Tryptophan 134 of the target, a broad aromatic side chain on an exposed strand, is the most distinctive feature of this site. Around it lie the strand residues Phe98, Leu81, Leu79 and Val69, with Lys83 and Lys135 adding positive charge and Gln100 offering a polar group. The target is a DUF3455 domain-containing protein from Pseudomonadota, and the binder is a helical minibinder of 69 residues. Every structure and every verdict below was computed by prediction; none was measured in a laboratory.

Target sequence: MAMETVGIGQITYECRAKKDMAAEHEWVFVGPDAKLQTRSGTVIGKYWGPPATWENNDGSKITATQLAVAPAGAGNIPLQLVKANPATGMGAMQGVTFIQRVSTKGGVAPSMACGAANLGSKQIVQYQADYIFWKAA

Starting binder, the first reference: QRLDELAKMLIEKADKLSEEEIENIRKEAKSLFKKLSAEEKYFFLVSILRRYAESGKAPEVIEYLNEDN

The two are predicted to dock like this:
Amino acid sequence: MAMETVGIGQITYECRAKKDMAAEHEWVFVGPDAKLQTRSGTVIGKYWGPPATWENNDGSKITATQLAVAPAGAGNIPLQLVKANPATGMGAMQGVTFIQRVSTKGGVAPSMACGAANLGSKQIVQYQADYIFWKAA
Amino acid sequence: QRLDELAKMLIEKADKLSEEEIENIRKEAKSLFKKLSAEEKYFFLVSILRRYAESGKAPEVIEYLNEDN
Repeated sequence: MAMETVGIGQITYECRAKKDMAAEHEWVFVGPDAKLQTRSGTVIGKYWGPPATWENNDGSKITATQLAVAPAGAGNIPLQLVKANPATGMGAMQGVTFIQRVSTKGGVAPSMACGAANLGSKQIVQYQADYIFWKAA
Repeated sequence: QRLDELAKMLIEKADKLSEEEIENIRKEAKSLFKKLSAEEKYFFLVSILRRYAESGKAPEVIEYLNEDN
């Protein structure tokens, strides 16, 4: 059984020095901040973090462990399959086994340079993706 | 493809297999799965979820394939 949602929102990146290479810098994923909606547009929850957390309006929520990704084209964060950790709270997220991210649009790290001049700065990018929640029968 | 057939056996025909046969099939499937590229792994796992969405065996197979040993 699968429940399909649309995630619409933002991802925050932070400019940080690379581990072990202090002269090199990179945009590091910090976390999402997105609404989860039905296909008809009804908001049913949110996707936030860190850590990345899918939460239903009923208060039930899950985190997950990544299993696999696939490219989704330039400018788009990857397609993703995650294994759901056991839910906390009573509600719709109980019994979710896997979450699949598809139809990704945007969300990649900013194109502007990250270096010593902007170390520690944060950038927020827009994204949309479909999230499919799978439950065993 | 051999991997597809092995997964099908573990999900559809497990009741007709001994524990030893299941373990041997699981090991072969995991070996083949680990040889896939990251993108191939993604699409294979999604195909199992979509085909066998109502089966309690599919999550078990997916978890086993992704274990480190």

In this starting model, helix 3 of the binder supplied most of the interface. Its Tyr42 lay across the target's strands from Ala68 to Leu81, and its Leu49, Arg50 and Ala53 met Trp134. Helix 4 added Pro59 and Ile62 against Phe98, and Glu63 beside Lys83.

**Mutant 1: K41V + L45H + L49Q**

All three substitutions fell on helix 3. Leu49 had filled the space between the target's Leu81, Phe98 and Trp134, Leu45 had covered Leu81, and Lys41 had only grazed Ala68. Together, K41V + L45H + L49Q within the binding region were predicted to disfavor binding strongly, and the reference stood. The model no longer placed the binder with confidence. Probably the two polar replacements suited this greasy surface poorly.

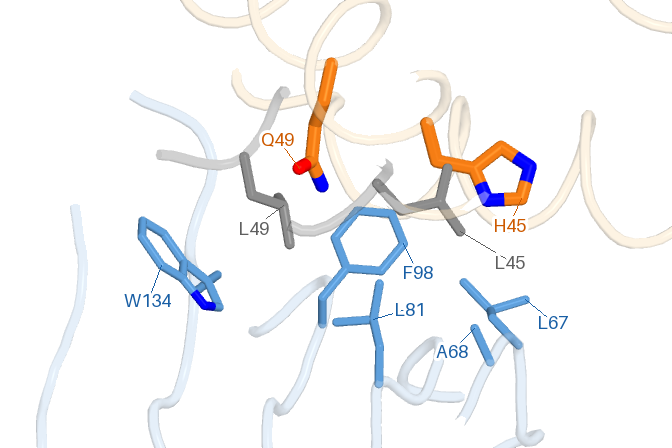
L45H and L49Q laid onto the reference pose, with old side chains gray, new ones orange, and target residues Leu81, Phe98 and Trp134 among those in blue. These views use one predicted model apiece and draw its polar contacts as dashes; the text goes by what most predictions agree on, which may be fewer bonds.

**Mutant 2: R50M + A53G + E63K**

Arg50 and Ala53 both touched the target's Trp134, while Glu63, on helix 4, formed a salt bridge with Lys83. Introducing R50M + A53G + E63K was predicted to lower binding by a wide margin, so the reference was kept. Met50 still covered Trp134, but Gly53 made only glancing contacts and Lys63 had no lasting partner. Like charges at Lys63 and the target's Lys83 would be expected to repel.

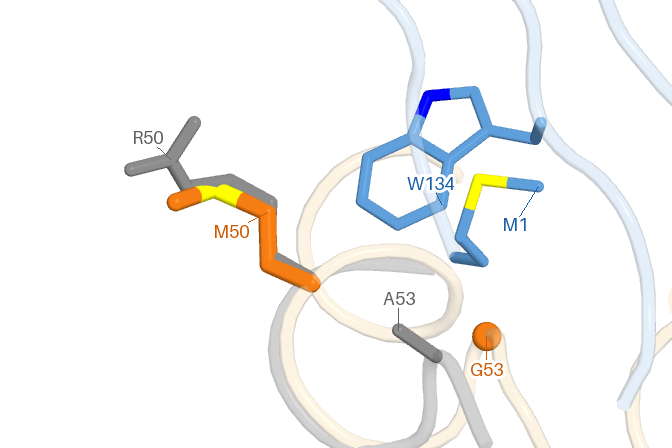
R50M and A53G, drawn with target residues Met1 and Trp134.

**Mutant 3: F43M + E54R + N66F**

Phe43 rested on the target's Leu79, and Asn66, on helix 4, on Leu67. The side chain of Glu54 hydrogen-bonded to the backbone of Met1 and also touched Ala137. The combination F43M + E54R + N66F was modelled as greatly weakening affinity, and the reference did not change. Phe66 kept Leu67, but Met43 lost its contact and Arg54 merely brushed Met1 and Ala137. The lost hydrogen bond and aromatic contact may both have contributed.

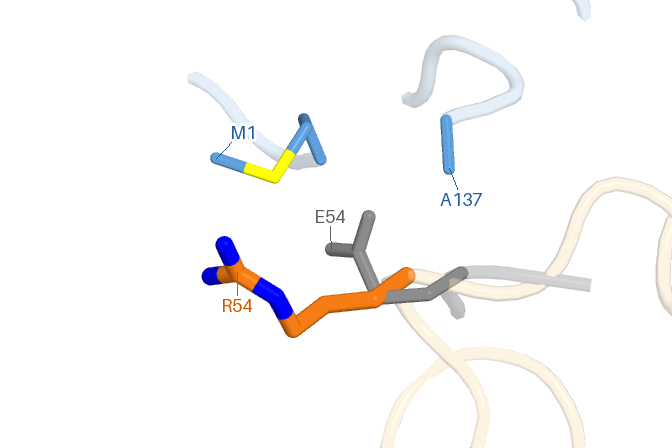
E54R, drawn with target residues Met1 and Ala137.

**Mutant 4: E39D + L45F + E63D**

Glu39, at the edge of the helix 3 surface, lay against the target's Ala70 and Pro71. Leu45 covered Leu81, and Glu63 paired with Lys83. E39D + L45F + E63D within the binding region were predicted to disfavor binding strongly; the reference remained. No reliable docked arrangement emerged, so there were no new contacts to read. Both acids kept their charge but became shorter, and Phe45 was bulkier than leucine, so size is the likelier problem.

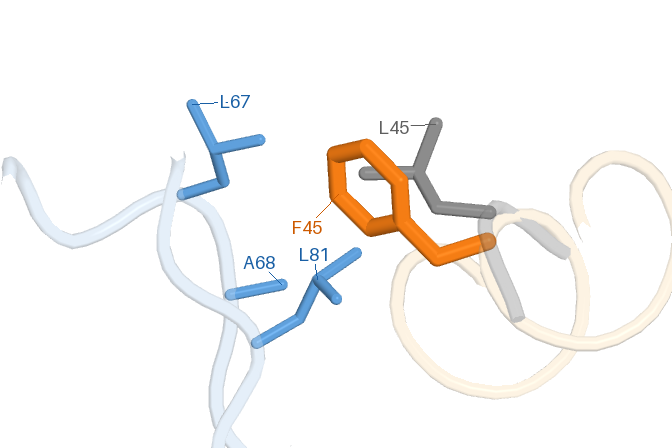
L45F laid onto the reference pose, with target residues Leu67, Ala68 and Leu81.

**Mutant 5: Y42H + R50K**

Tyr42 spanned the target's Ala68, Val69, Ala70, Leu79, Gln80 and Leu81 and hydrogen-bonded to Gln100. Arg50 lay on Trp134. Introducing Y42H + R50K was predicted to lower binding plainly, though less drastically than the earlier mutants, and the reference held. Lys50 stayed on Trp134, but His42 lost both Leu81 and the hydrogen bond, and the neighboring Leu49 also left Leu81. Histidine's smaller ring probably covered less of the surface.

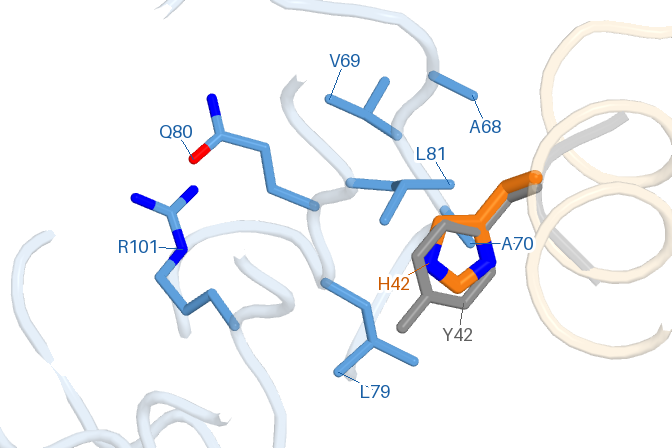
Y42H, drawn with target residues including Val69, Leu79, Leu81 and Arg101.

**Mutant 6: F43P + E63L**

Phe43 sat on the target's Leu79 from within helix 3, and Glu63 held its salt bridge to Lys83. The pair F43P + E63L was modelled as greatly weakening affinity, leaving the reference in place. The binder's placement became uncertain. Proline tends to disrupt the middle of a helix, and leucine cannot pair with a lysine's charge; either could have been responsible.

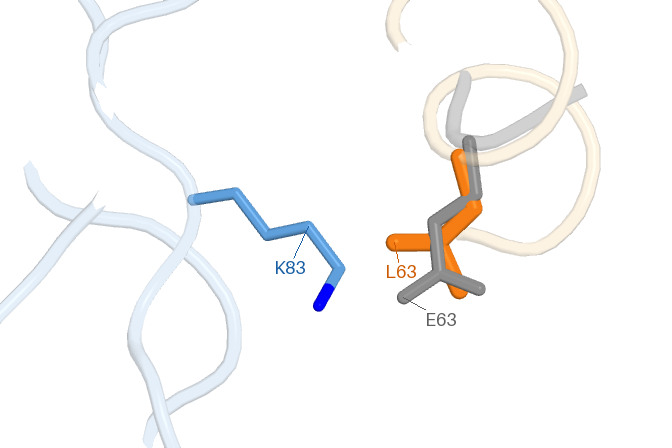
E63L laid onto the reference pose, with target residue Lys83.

**Mutant 7: A53W + E54D**

Ala53 made a small contact with the target's Trp134. Next to it, Glu54 hydrogen-bonded to the backbone of Met1 and touched Ala137. A53W + E54D within the binding region were predicted to favor binding, and this mutant became the new reference, carrying both substitutions. Trp53 covered Trp134 and reached Lys135, whereas Asp54 had no lasting contact. The larger aromatic surface of Trp53 is the likelier source of the gain, though the two changes were not separated.

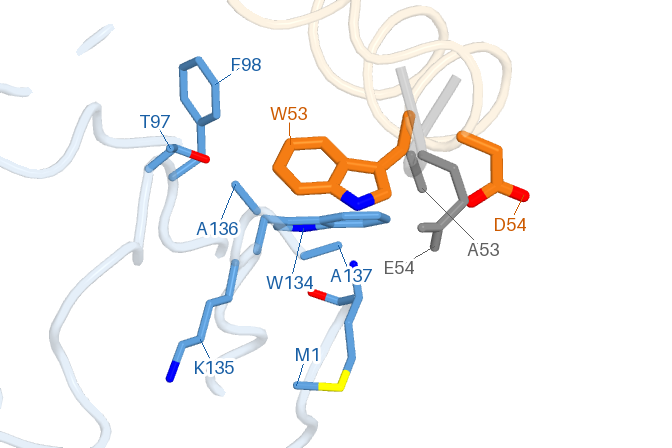
A53W and E54D, drawn with target residues including Met1, Phe98, Trp134 and Lys135.

**Mutant 8: Y42F + P59K**

Tyr42 again spanned the strands and hydrogen-bonded to the target's Gln100, while Pro59, on helix 4, lay on Phe98. Introducing Y42F + P59K was predicted to lower binding severely, so the reference was retained. Phe42 kept the tyrosine's packing but not its hydrogen bond, and Lys59 touched Thr97 as well as Phe98. Burying a lysine's charge against a largely nonpolar patch may have been costly.

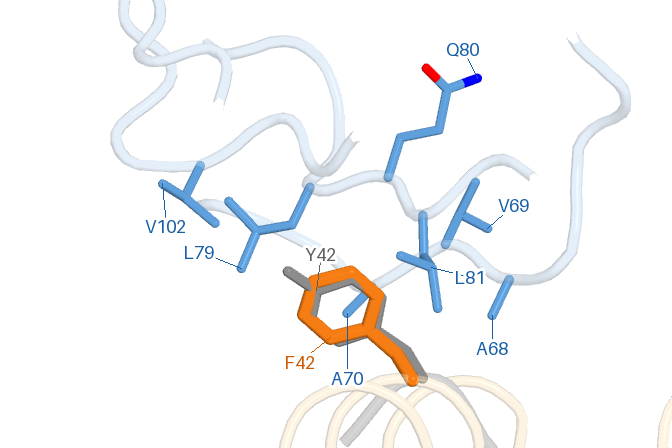
Y42F, drawn with target residues including Val69, Leu79, Leu81 and Val102.

**Mutant 9: R50E + P59K**

Arg50 lay on the target's Trp134 and Pro59 on Phe98. The pair R50E + P59K was modelled as greatly weakening affinity; neither change was adopted. Glu50 still met Trp134, Lys59 met Thr97 and Phe98, and Trp53 gained Met1, while Phe43 lost Leu79. These modest shifts do not explain so large a drop.

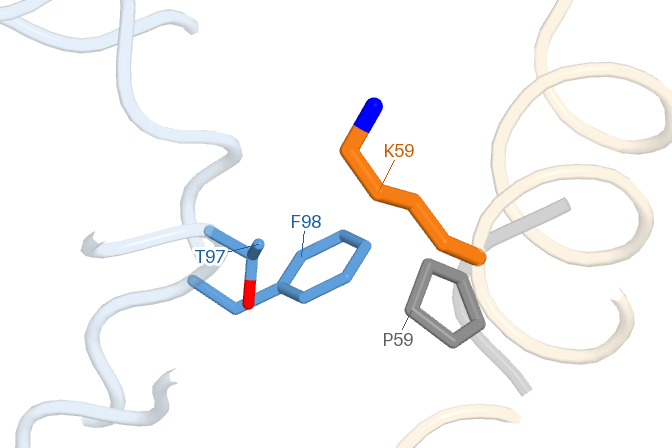
P59K, drawn with target residues Thr97 and Phe98.

**Mutant 10: M9I + Y42F + P59K**

Met9, on helix 1, had no lasting contact with the target. Tyr42 and Pro59 played their usual parts, on the strands and on Phe98. M9I + Y42F + P59K were predicted to disfavor binding strongly, and the reference stayed. Ile9 remained away from the target, Phe42 again lacked the hydrogen bond to Gln100, and Trp53 exchanged Lys135 for Met1. As in mutant 8, the lost hydrogen bond and the added lysine charge are both plausible causes.

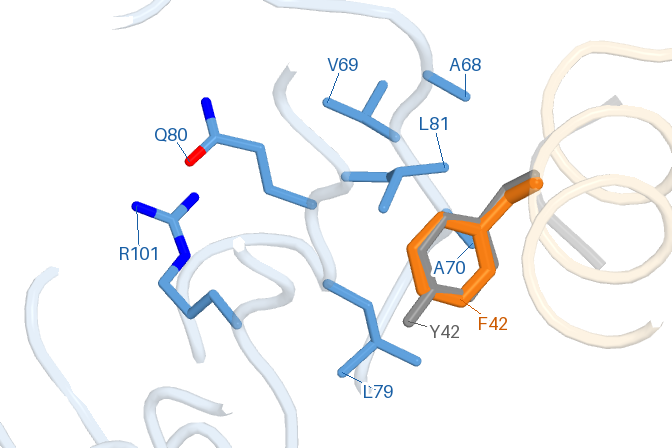
Y42F, drawn with target residues including Val69, Leu79, Leu81 and Arg101.

**Mutant 11: P59V + E63D**

Pro59 rested on the target's Phe98. Glu63 touched Lys83, without a salt bridge in this reference. Introducing P59V + E63D was predicted to lower binding plainly, and the reference was unchanged. Val59 kept Phe98, and Asp63 even formed a salt bridge with Lys83. Phe43, however, lost Leu79. The contacts at the altered positions do not account for the loss.

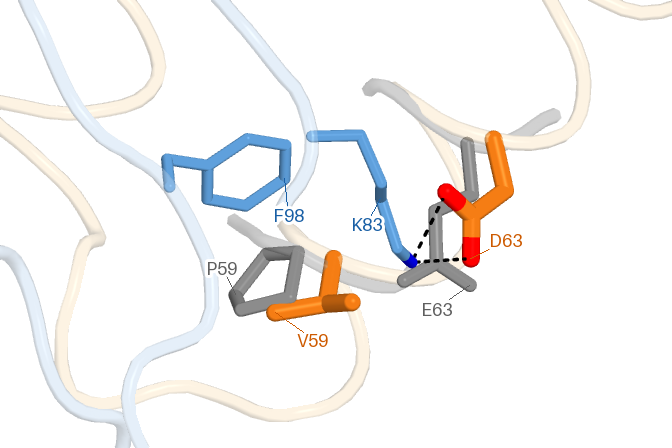
P59V and E63D, drawn with target residues Lys83 and Phe98.

**Mutant 12: E39Y + R50M + N66S**

Glu39 touched the target's Ala70 and Pro71, Arg50 touched Trp134, and Asn66 touched Leu67. The combination E39Y + R50M + N66S was modelled as greatly weakening affinity, and the reference persisted. Met50 and Ser66 kept their partners, but Tyr39 only skimmed its own. Tyr42 gained a hydrogen bond to the backbone of Arg101 yet lost Val69. The bulk of Tyr39 may have disturbed the neighboring fit.

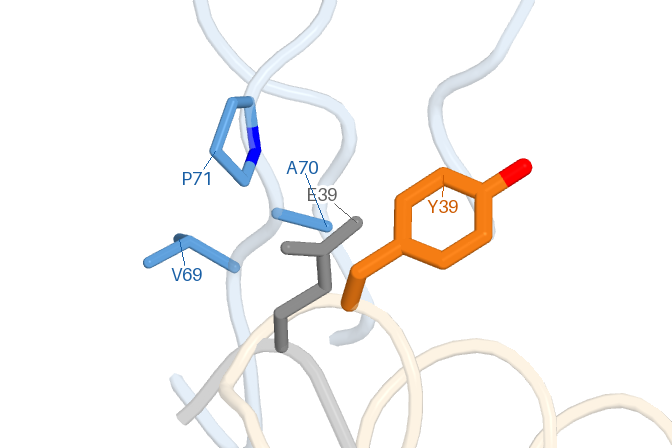
E39Y, drawn with target residues Val69, Ala70 and Pro71.

**Mutant 13: A38I + P59N**

Ala38, on helix 3, just reached the target's Val69, and Pro59 lay on Phe98. A38I + P59N within the binding region were predicted to disfavor binding plainly; the reference was kept. Ile38 packed more fully, on Ala68 and Val69, and Asn59 held Phe98, but Phe43 lost Leu79. Extra contact at position 38 therefore did not bring a better prediction, perhaps because the larger side chain shifted its neighbors.

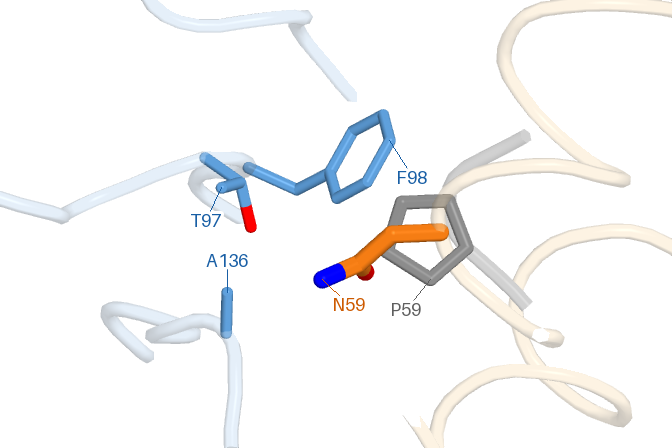
P59N, drawn with target residues Thr97, Phe98 and Ala136.

**Mutant 14: A38S + K41P + I62V**

Ala38 and Lys41 made slight contacts with the target's Val69 and Ala68, and Ile62, on helix 4, packed on Phe98. Introducing A38S + K41P + I62V was predicted to lower binding severely, and the reference stood. The docked position could not be modelled reliably. A proline within helix 3 is the most disruptive change on general grounds.

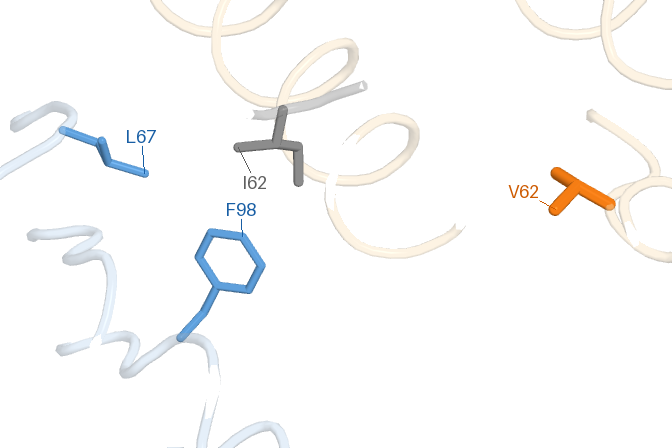
I62V laid onto the reference pose, with target residues Leu67 and Phe98.

**Mutant 15: K41R + L49A + R50Q**

Leu49 packed on the target's Phe98 and Trp134, Arg50 on Trp134, and Lys41 lightly on Ala68. The combination K41R + L49A + R50Q was modelled as greatly weakening affinity, so none of it was carried forward. Confidence in the binder's placement was lost. Alanine is much smaller than leucine and probably left the aromatic pair poorly covered.

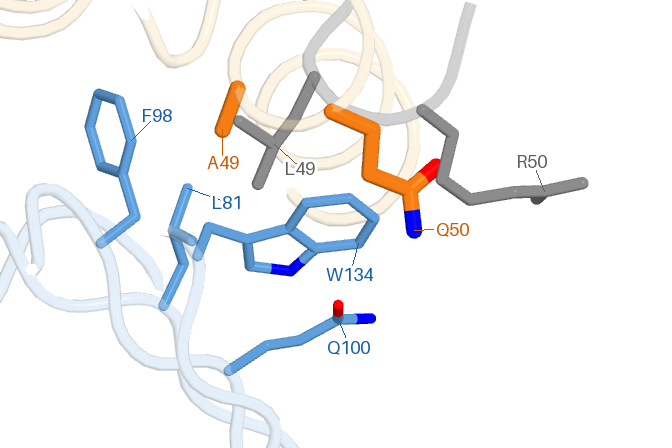
L49A and R50Q, drawn with target residues Leu81, Phe98, Gln100 and Trp134.

**Mutant 16: F43Y + R50E + N66S**

Phe43 packed on the target's Ala70 and Leu79, Arg50 on Trp134, and Asn66 on Leu67. F43Y + R50E + N66S within the binding region were predicted to favor binding, and all three joined the reference. Tyr43 kept Ala70 but not Leu79, and Ser66 only grazed Leu67. Glu50 held Trp134 and gained a hydrogen bond to Gln100, replacing the one from Tyr42, while Leu49 also reached Gln100. That new polar contact may have helped, but no single substitution can claim the gain.

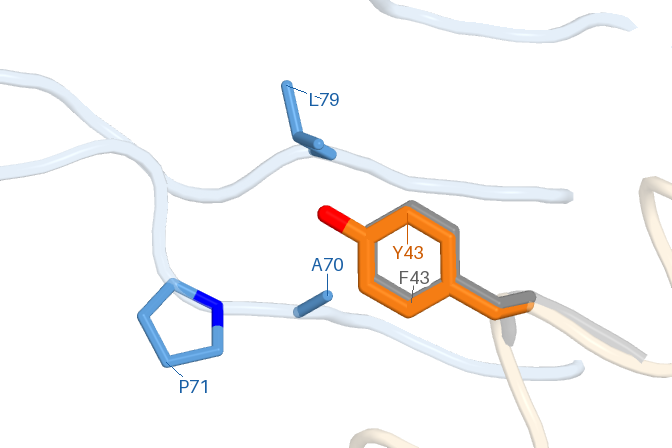
F43Y, drawn with target residues Ala70, Pro71 and Leu79.

**Mutant 17: Y42M + L49F + E63Y**

Tyr42 still spanned the strands, Leu49 packed on the target's Phe98, Gln100 and Trp134, and Glu63 lay on Lys83. Introducing Y42M + L49F + E63Y was predicted to lower binding severely, and the reference was retained. No dependable pose was found. Three established contacts changed size or character at once, including the loss of an acid near Lys83, so the cause cannot be assigned.

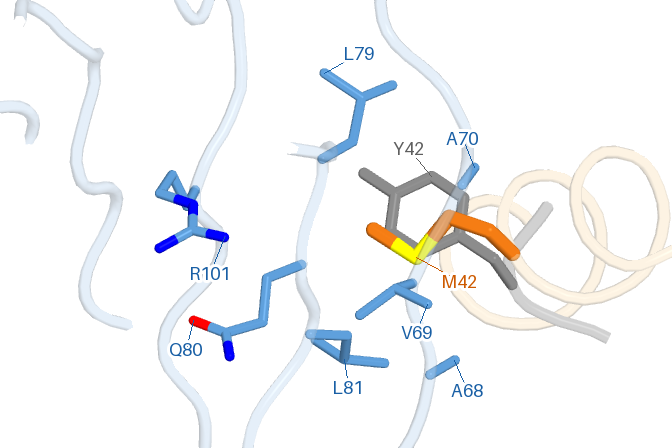
Y42M, drawn with target residues including Val69, Leu79, Leu81 and Arg101.

**Mutant 18: K41P + Y42S + I62R**

Lys41 brushed the target's Ala68, Tyr42 covered the strands, and Ile62 packed on Phe98. The combination K41P + Y42S + I62R was modelled as greatly weakening affinity; the reference did not move. Again the binder had no well-defined position. Serine is far too small to replace tyrosine's coverage, and proline and a charged arginine may have added to the damage.

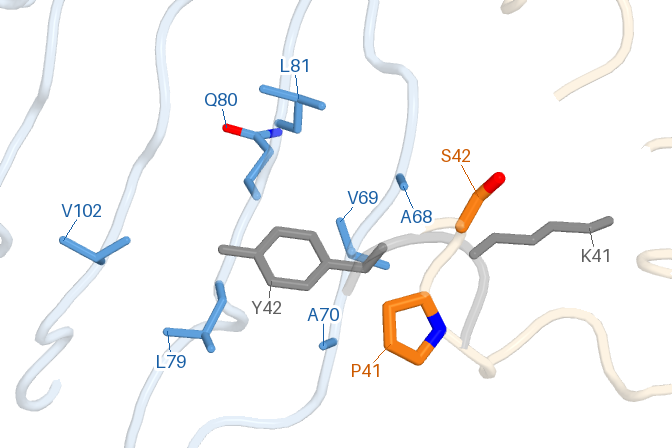
K41P and Y42S laid onto the reference pose, with target residues including Ala68, Leu79, Leu81 and Val102.

**Mutant 19: E39Y + K41Q + L45F**

Glu39 packed on the target's Pro71, Lys41 grazed Ala68, and Leu45 covered Leu81. E39Y + K41Q + L45F within the binding region were predicted to disfavor binding strongly, and the reference remained. Phe45 reached Leu67 as well as Leu81, and Tyr42 regained its hydrogen bond to Gln100. Tyr39 made only light contacts, however, and Tyr43 lost Ala70. The added bulk may have upset the fit, although the contacts alone do not settle it.

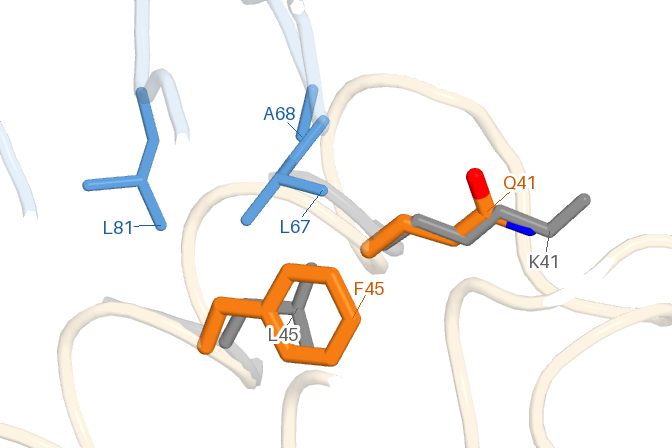
K41Q and L45F, drawn with target residues Leu67, Ala68 and Leu81.

**What this target wants from a binder**

The best design was therefore the reference established by mutant 16, which carried F43Y + R50E + A53W + E54D + N66S. It was predicted to bind far better than the starting binder.

Final binder: QRLDELAKMLIEKADKLSEEEIENIRKEAKSLFKKLSAEEKYYFLVSILERYWDSGKAPEVIEYLSEDN

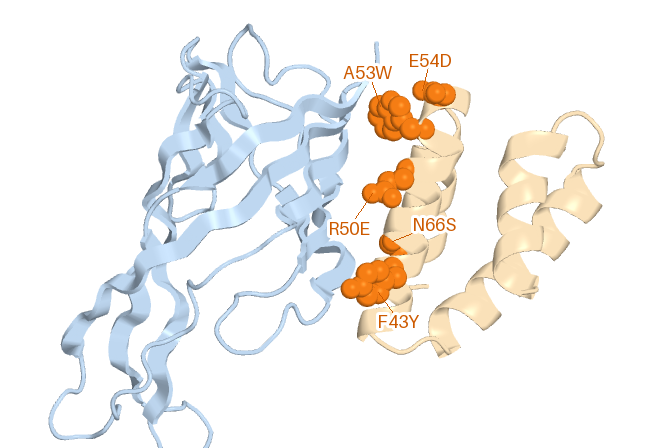
The whole final complex, with the target pale blue, the binder pale orange, and the side chains that differ from the start shown as orange spheres.

The predictions favor a helix 3 that presents a broad, mostly nonpolar face to the target's strands. At position 53, a large aromatic facing Trp134 and Lys135 looked best; tryptophan arrived with E54D, and glycine fared badly in company. At position 42, tyrosine was never bettered: histidine, phenylalanine, methionine and serine all appeared in losing mutants. Its hydrogen bond to Gln100 seems dispensable, since the final model lacks it. Leucine is favored at positions 45 and 49, where polar, smaller and bulkier replacements all came with losses.

Position 50 seems to depend on its surroundings. Glutamate belonged to the final design, where it met both Gln100 and Trp134, but it also appeared in a failed mutant alongside P59K. Tyrosine at position 43 was likewise accepted only as part of a group.

On helix 4, the predictions favor proline at position 59 and isoleucine at 62 against Phe98, and glutamate at 63 beside Lys83. Aspartate at 63 could form the salt bridge and still lose, so charge alone was not enough. Lysine at position 59 is best avoided: it was present in three severe losses, though never tested alone. Also unpromising were proline within helix 3, a positive charge facing Lys83, and extra bulk at positions 38 and 39. Because most substitutions were tried in groups, these remain guides for design rather than proven rules.